# Substitutions in a minibinder against a bacterial DUF1330 domain-containing protein

Target sequence: MTAYVIFIREKTNDPEELKLYSAKAPIGLEGHPVTPLAVYGVHEVIEGPEAEGAALLEFPSFEEAKAWYYSPAYQDAVQHRLKGGTYRGMIIEGIPKEEKGVFFE

Starting binder sequence: SNMAKPNGAFLKTALGREELAIVEEALRKVSNKKVLMMMLAEFYDDGLLADLAAANPEFGRFMRRYRRYEEEREREGRRARQ

A model of the two together, with the target as the first chain:
Amino acid sequence: MTAYVIFIREKTNDPEELKLYSAKAPIGLEGHPVTPLAVYGVHEVIEGPEAEGAALLEFPSFEEAKAWYYSPAYQDAVQHRLKGGTYRGMIIEGIPKEEKGVFFE
Amino acid sequence: SNMAKPNGAFLKTALGREELAIVEEALRKVSNKKVLMMMLAEFYDDGLLADLAAANPEFGRFMRRYRRYEEEREREGRRARQ
Repeated sequence: MTAYVIFIREKTNDPEELKLYSAKAPIGLEGHPVTPLAVYGVHEVIEGPEAEGAALLEFPSFEEAKAWYYSPAYQDAVQHRLKGGTYRGMIIEGIPKEEKGVFFE
Repeated sequence: SNMAKPNGAFLKTALGREELAIVEEALRKVSNKKVLMMMLAEFYDDGLLADLAAANPEFGRFMRRYRRYEEEREREGRRARQ
């Protein structure tokens, strides 16, 4: 079952730490079956508290999302994120992907 | 080019020497240059991004596209507020 990792940055506490995270985190994606769907692009808060931005990553499974998050490379990067900002982070189950186009192609 | 030895202004850049090394490692290792550029652009100034673009043509192509996209977004935002 596809899984999604969501990060919402609520506040920047130390921009220098977030600069280090920004350089290290993409390295931590290498070798993992991740599809980055959104990475702190333009956003609009439509309800609830303000947020500075959000990221959305797709993985084939919870197992692979967790393997990435707890990997040595990402854990090296994440220390800077946790020092640099206040975030909400979660892994969520996706819905099953439909086989697209098989019946109509 | 004085890339090997800091001077007065370059000393402030050299205080970030470890940081620059990490960014250069990312340029070598990261296959998805678009993701790298979007993450760096949030916290790095345009001067540093331009230096990185000069050092890496693929990154430079993505940076130029992203900068153009940001300029269009800013123009659209100003028109929407007027």

All structures and outcomes described here were computed, and none was measured in an assay.

## Step 1: Val30→Tyr and Val35→Phe

The binder substitutions Val30→Tyr, in a loop, and Val35→Phe, in helix 2, were together disfavored by the calculation relative to the starting design. Val30 had rested on the target's Pro26 and Ile27, whereas tyrosine kept Pro26 and exchanged Ile27 for Leu29 and Glu30. Phe35 also reached target Leu29, but binder Met39 lost target Val39. The rings may have disturbed a close fit, though neither was tested alone.

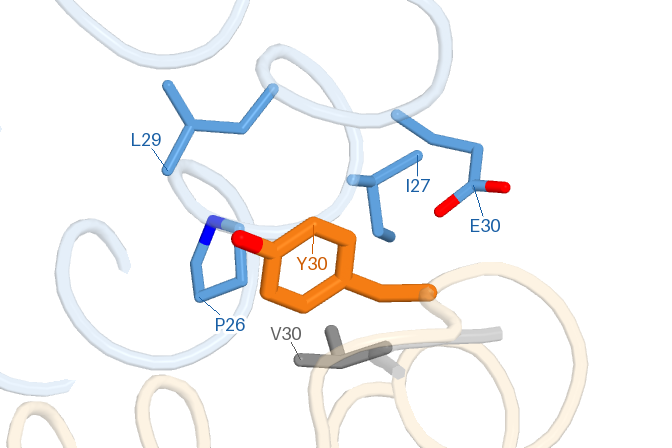
Val30→Tyr, with the old side chain in gray, the new one in orange, and target Pro26, Ile27, Leu29 and Glu30 in blue. In every panel, a dashed line is a polar contact in that particular model; the text goes by what most predictions agree on, which may be fewer bonds.

## Step 2: Lys29→Arg

Lys29→Arg, in helix 1, made little difference, and the starting design remained the current lead. Lysine had only grazed the target's Ile27 and Glu30. Arginine kept the positive charge and settled against Ile27, without evident benefit.

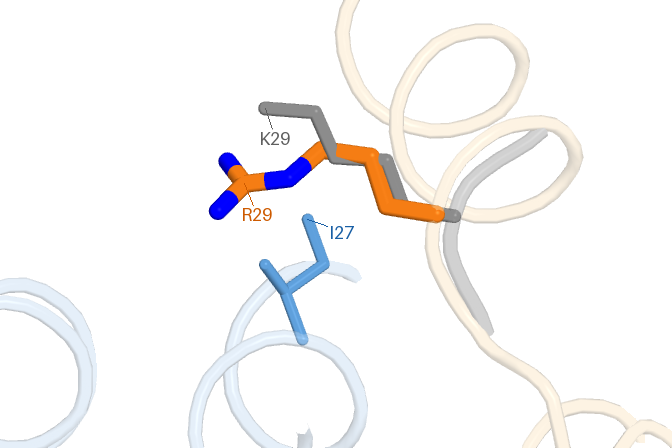
Lys29→Arg beside target Ile27.

## Step 3: Met39→Asp and Leu40→Ser

The calculation strongly disfavored Met39→Asp with Leu40→Ser, both in helix 2. Met39 had nestled among the target's Tyr21, Ser22, Ala25, Pro26 and Val39, while Leu40 lay against target Ala23. The variant could not be placed reliably, so its contacts are unknown. Putting a short, charged aspartate into largely nonpolar surroundings was plausibly costly, but this step did not separate the substitutions.

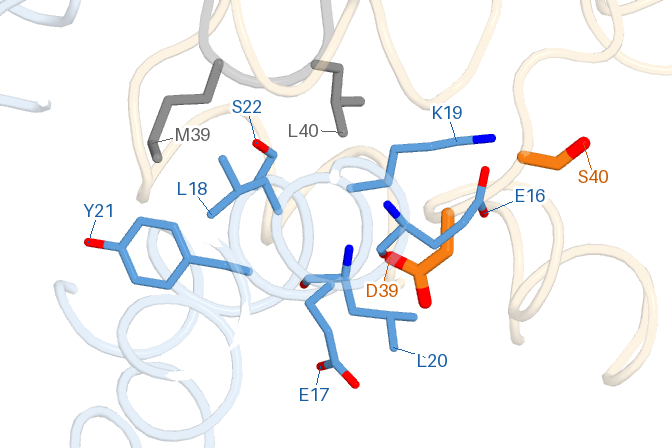
Met39→Asp and Leu40→Ser, laid onto the earlier design's pose, with target residues Glu16 through Ser22.

## Step 4: Glu25→Ile

Glu25→Ile, in helix 1, was disfavored. Both side chains touched the target's Ile27, so the more hydrophobic one found no new partner. Elsewhere, the salt bridge between binder Glu19 and target Lys19 disappeared, which may have contributed.

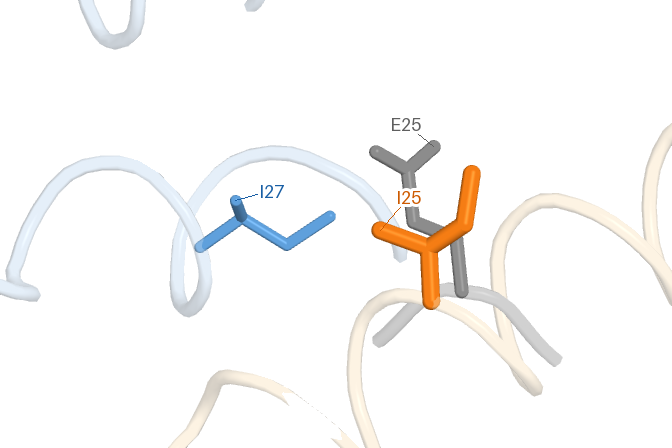
Glu25→Ile beside target Ile27.

## Step 5: Val30→Asn

The loop substitution Val30→Asn was heavily disfavored by the calculation. Valine had covered the target's Pro26 and Ile27, and with asparagine the modelled complex became uncertain. An amide needs hydrogen-bond partners that these nonpolar side chains cannot supply, which probably made it a poor match.

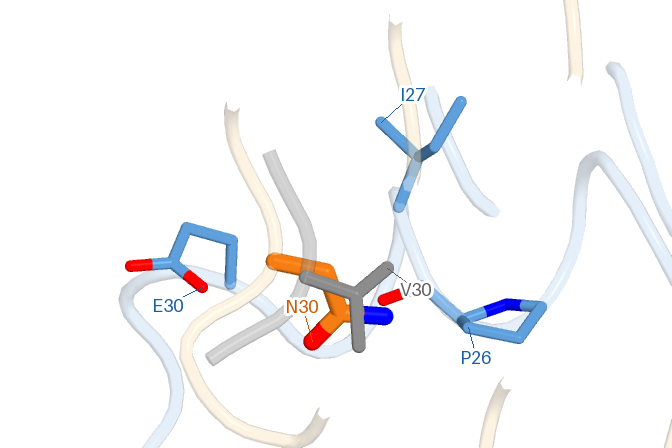
Val30→Asn with target Pro26, Ile27 and Glu30.

## Step 6: Leu48→Glu

Leu48→Glu, in helix 3, was strongly favored, and this variant became the current lead. Leucine had made no lasting contact with the target. Glutamate formed a salt bridge with target Lys19, taking over from binder Glu19, although it also approached the target's negatively charged Glu16.

The binder's Leu15, Ala26 and Phe43 gained contacts with target Glu16, Ala23 and Ser22, respectively. The benefit may therefore have come from a better seating of the whole binder as well as from the new ion pair.

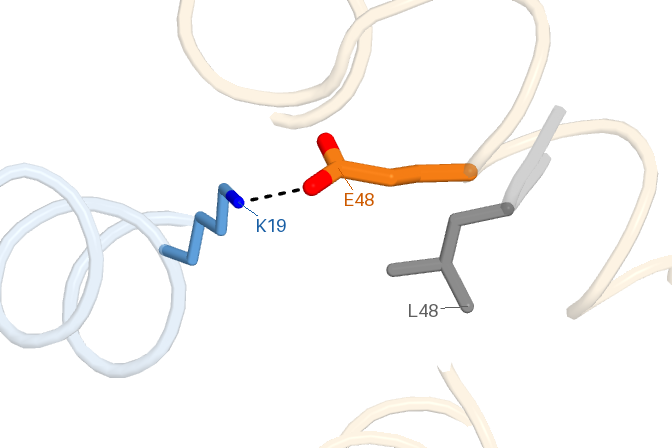
Leu48→Glu beside target Lys19, with the old binder laid onto the new pose.

## Step 7: Leu40→Asn

Against the current lead, now carrying Glu48, Leu40→Asn was strongly disfavored. Leucine had lain against Ser22 and Ala23 on a target helix, and asparagine only brushed them. Binder Ala26 also lost target Ala23, suggesting looser packing around that residue.

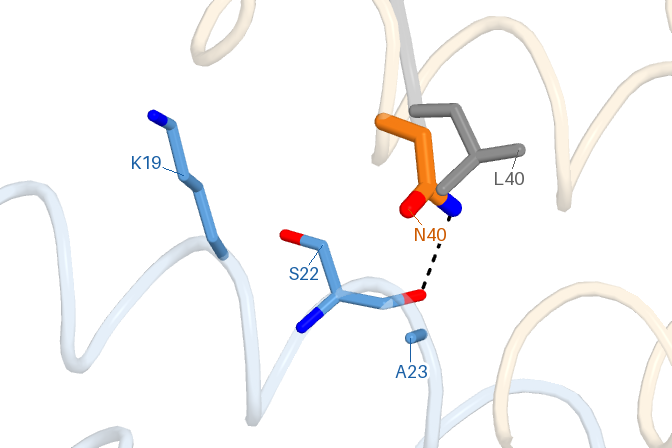
Leu40→Asn with target Lys19, Ser22 and Ala23.

## Step 8: Leu40→Ser

The calculation was essentially indifferent to Leu40→Ser. Serine gave up target Ala23 and kept only a faint touch on Ser22, so losing leucine's packing cannot by itself explain the asparagine result. Perhaps the larger amide was harder to accommodate than a small hydroxyl. This also pointed to Met39→Asp as the likelier problem in step 3, although that design lacked Glu48.

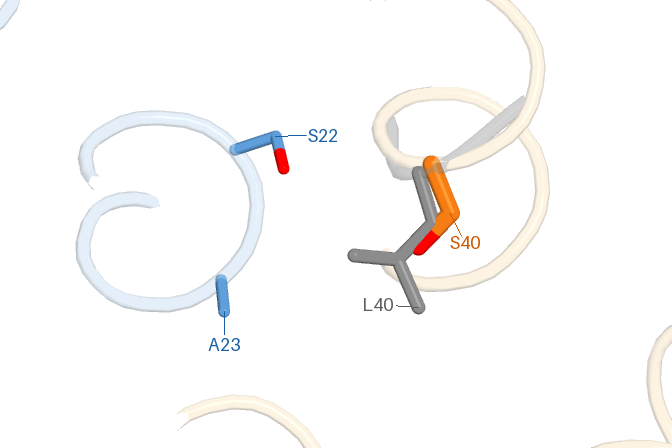
Leu40→Ser with target Ser22 and Ala23.

## Step 9: Arg81→Thr

Arg81→Thr, in helix 4, was neither favored nor disfavored and was not kept. Neither residue engaged the target steadily. A contact appeared between binder Lys29 and target Ile27, but as in step 2, touching that residue from position 29 brought no clear gain.

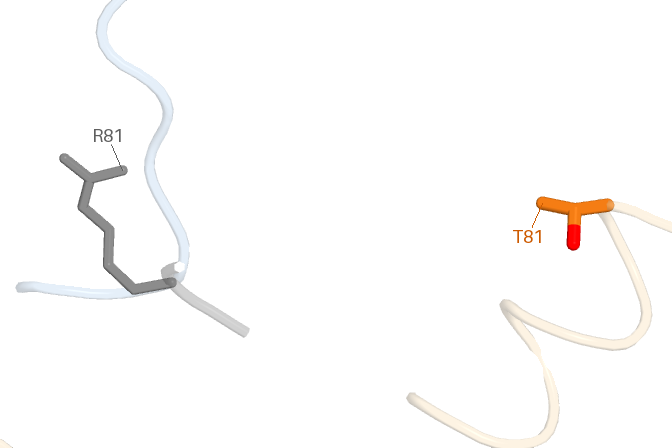
Arg81→Thr, with the old binder laid onto the new pose and no target residue near enough to draw.

## Step 10: Met63→Leu and Gly77→Arg

Together, Met63→Leu and Gly77→Arg in helix 4 were favored by the calculation, and both entered the current lead. Position 63 had no stable target contact before or after. Arg77 reached the target's Val42, which glycine, lacking a side chain, had not. Meanwhile, binder Lys29 gained target Ile27 and binder Ala26 lost target Ala23. Arginine's reach is a tempting explanation, but either substitution could also have helped by stabilizing the helix.

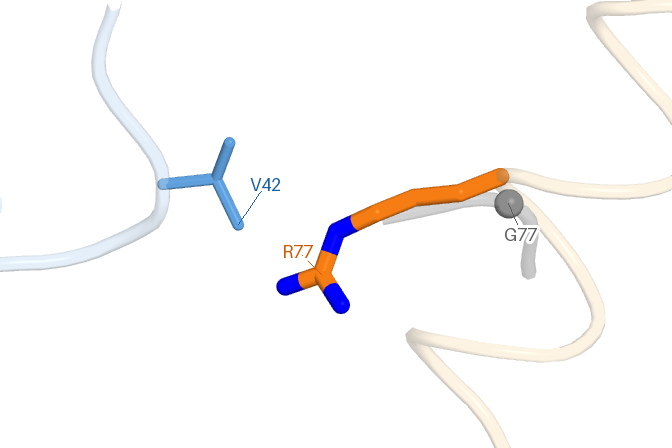
Gly77→Arg beside target Val42.

## Step 11: Ala26→Phe and Glu48→Asp

Pairing Ala26→Phe in helix 1 with Glu48→Asp in helix 3 was strongly disfavored. Phenylalanine still touched target Ile27, and aspartate kept the salt bridge to target Lys19. However, the binder's Lys29, Met38 and Met39 lost their respective contacts with target Ile27, Val39 and Ser22. The bulky ring may have wedged the surfaces apart, or the shorter acid may have pulled the binder out of position.

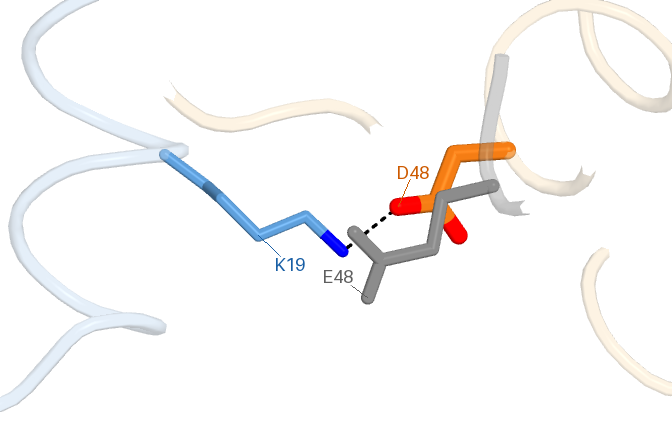
Glu48→Asp beside target Lys19.

## Step 12: Glu19→Ser

The calculation favored Glu19→Ser in helix 1, and it was carried forward. The binder's glutamate, no longer paired with target Lys19, had remained near the like charge of target Glu16. Neutral serine merely skimmed target Leu20, and relief of repulsion is a likely reason for the gain. In addition, binder Leu15 and Glu18 came to rest on Leu20, and binder Tyr44 gained a hydrogen bond to the backbone of target Lys19.

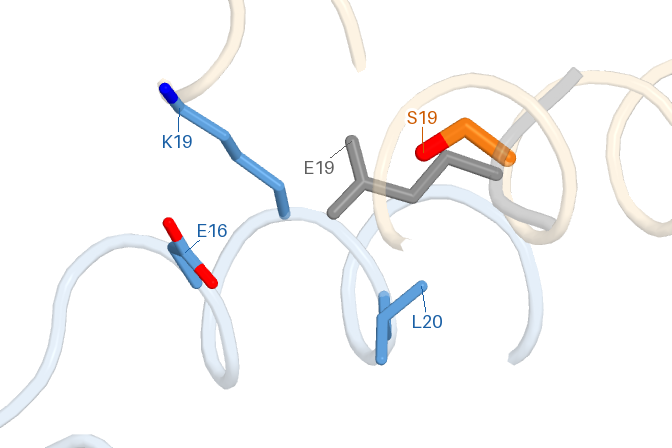
Glu19→Ser with target Glu16, Lys19 and Leu20.

## Step 13: Met38→Trp

Met38→Trp, in helix 2, came out about level with the current lead. Both side chains leaned on the target's Val39, so the large indole ring was accommodated but found no further partner.

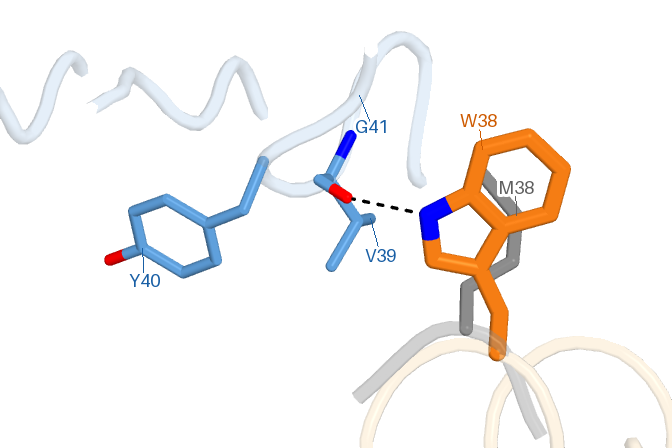
Met38→Trp with target Val39, Tyr40 and Gly41.

## Step 14: Glu48→Arg

Reversing a charge with Glu48→Arg left the outcome roughly unchanged, and glutamate stayed. Arginine still lay against target Lys19, but a pairing of like charges replaced the salt bridge. A new backbone hydrogen bond between binder Phe43 and that lysine may have compensated. The result cautioned against crediting step 6 to the salt bridge alone, since a long, polar side chain may have mattered more than its sign.

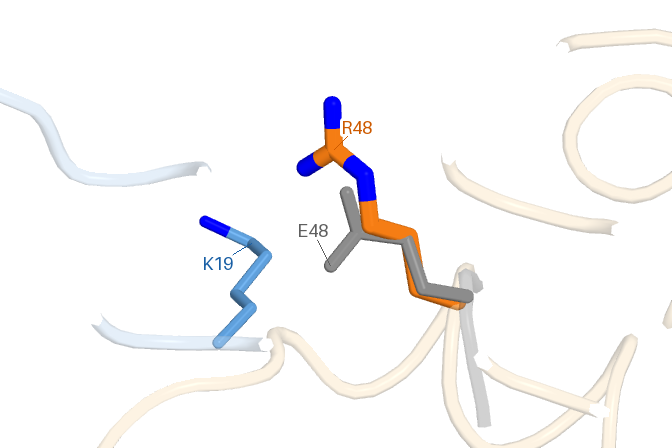
Glu48→Arg beside target Lys19.

## Step 15: Glu25→Asp and Ala26→Ile

The neighboring substitutions Glu25→Asp and Ala26→Ile were disfavored by the calculation. The shorter aspartate nearly lost target Ile27, while isoleucine kept it and added target Ala23. Reduced reach at 25, aspartate's low helix propensity or crowding at 26 could each have outweighed the added contact.

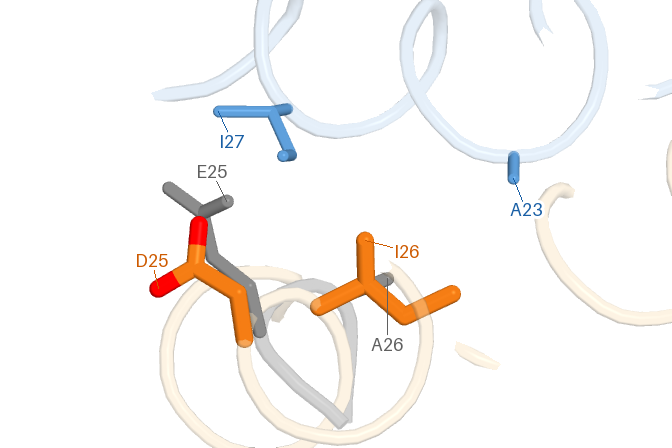
Glu25→Asp and Ala26→Ile with target Ala23 and Ile27.

## Step 16: Ala26→Trp and Met39→Tyr

Ala26→Trp combined with Met39→Tyr was disfavored by a wide margin. Tyrosine retained methionine's partners and added target Ala25. Tryptophan, however, made only glancing contact with target Ala23, Pro26 and Ile27, where alanine had sat against Ile27. Binder Lys29 lost Ile27 and binder Val30 lost Pro26. Bulk at 26 may have lifted this stretch away, although a cost from tyrosine could not be excluded.

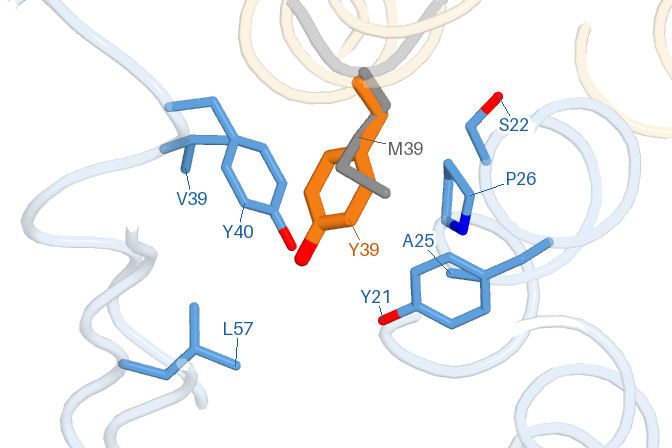
Met39→Tyr among target Tyr21, Ser22, Ala25, Pro26, Val39, Tyr40 and Leu57.

## Step 17: Val30→Ile and Phe43→Leu

The calculation showed no clear preference for or against Val30→Ile with Phe43→Leu. Isoleucine preserved the loop's nonpolar contacts with target Pro26 and Ile27. In helix 2, Phe43 had touched the target's Arg9, Leu18, Lys19, Ser22 and Tyr40, of which leucine kept only Leu18. The contacts did not explain why this loss was tolerated.

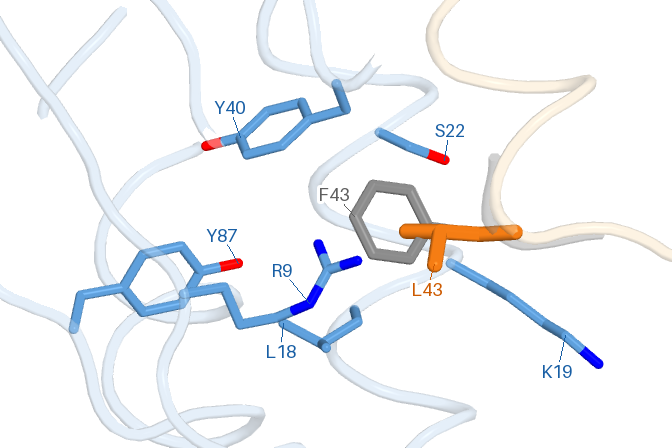
Phe43→Leu among target Arg9, Leu18, Lys19, Ser22, Tyr40 and Tyr87.

## Step 18: Met38→Phe

Met38→Phe had no appreciable effect and was not adopted. Like methionine and tryptophan, phenylalanine rested on target Val39, suggesting that this site accepts varied hydrophobic shapes.

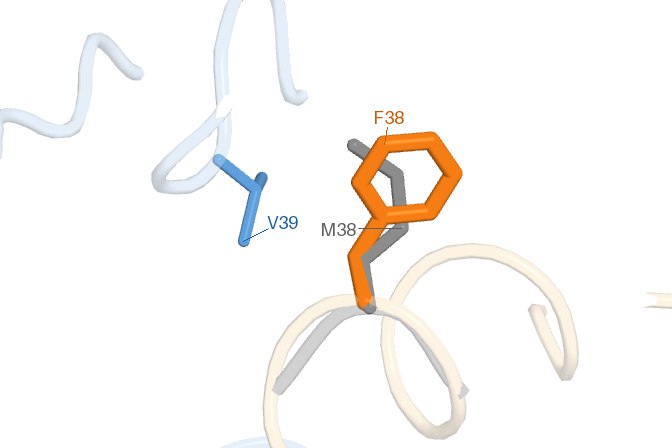
Met38→Phe beside target Val39.

## The final design and what this target wants

The best design was that of step 12, carrying Glu19→Ser, Leu48→Glu, Met63→Leu and Gly77→Arg. The calculation strongly favored it over the start and modelled its interface confidently.

Final binder sequence: SNMAKPNGAFLKTALGRESLAIVEEALRKVSNKKVLMMMLAEFYDDGELADLAAANPEFGRFLRRYRRYEEERERERRRARQ

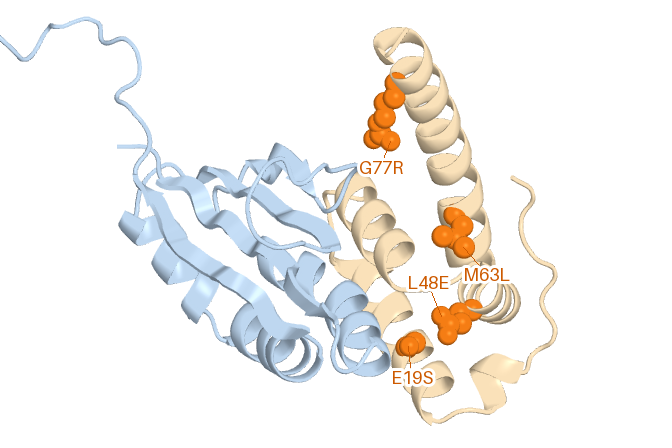
The final complex, with the target in pale blue, the binder in pale orange, and side chains that differ from the start as orange spheres.

The predictions favor a close nonpolar fit around the target's Pro26 and Ile27, supplied by binder Ala26, Met39 and valine, or perhaps isoleucine, at 30. Binder Glu25 suits the neighboring site better than isoleucine. Polar contacts link binder Ser31, Glu42 and Tyr44 to target Glu30, Arg9 and Lys19, respectively, though these positions were never varied.

Near the target's Glu16 and Lys19, the predictions favor a small neutral residue at binder position 19 and a long charged one at 48. Leu63 and Arg77 are favored as a pair, although Arg77's contact did not persist in the final model. Position 38 tolerates large hydrophobic residues, 40 tolerates serine, and 43 tolerates leucine alongside Ile30.

The predictions argue against asparagine at binder positions 30 and 40. Less certainly, because these were only tried in pairs, they also argue against bulk at 26, aromatic rings at 30 and 35, and aspartate at 39.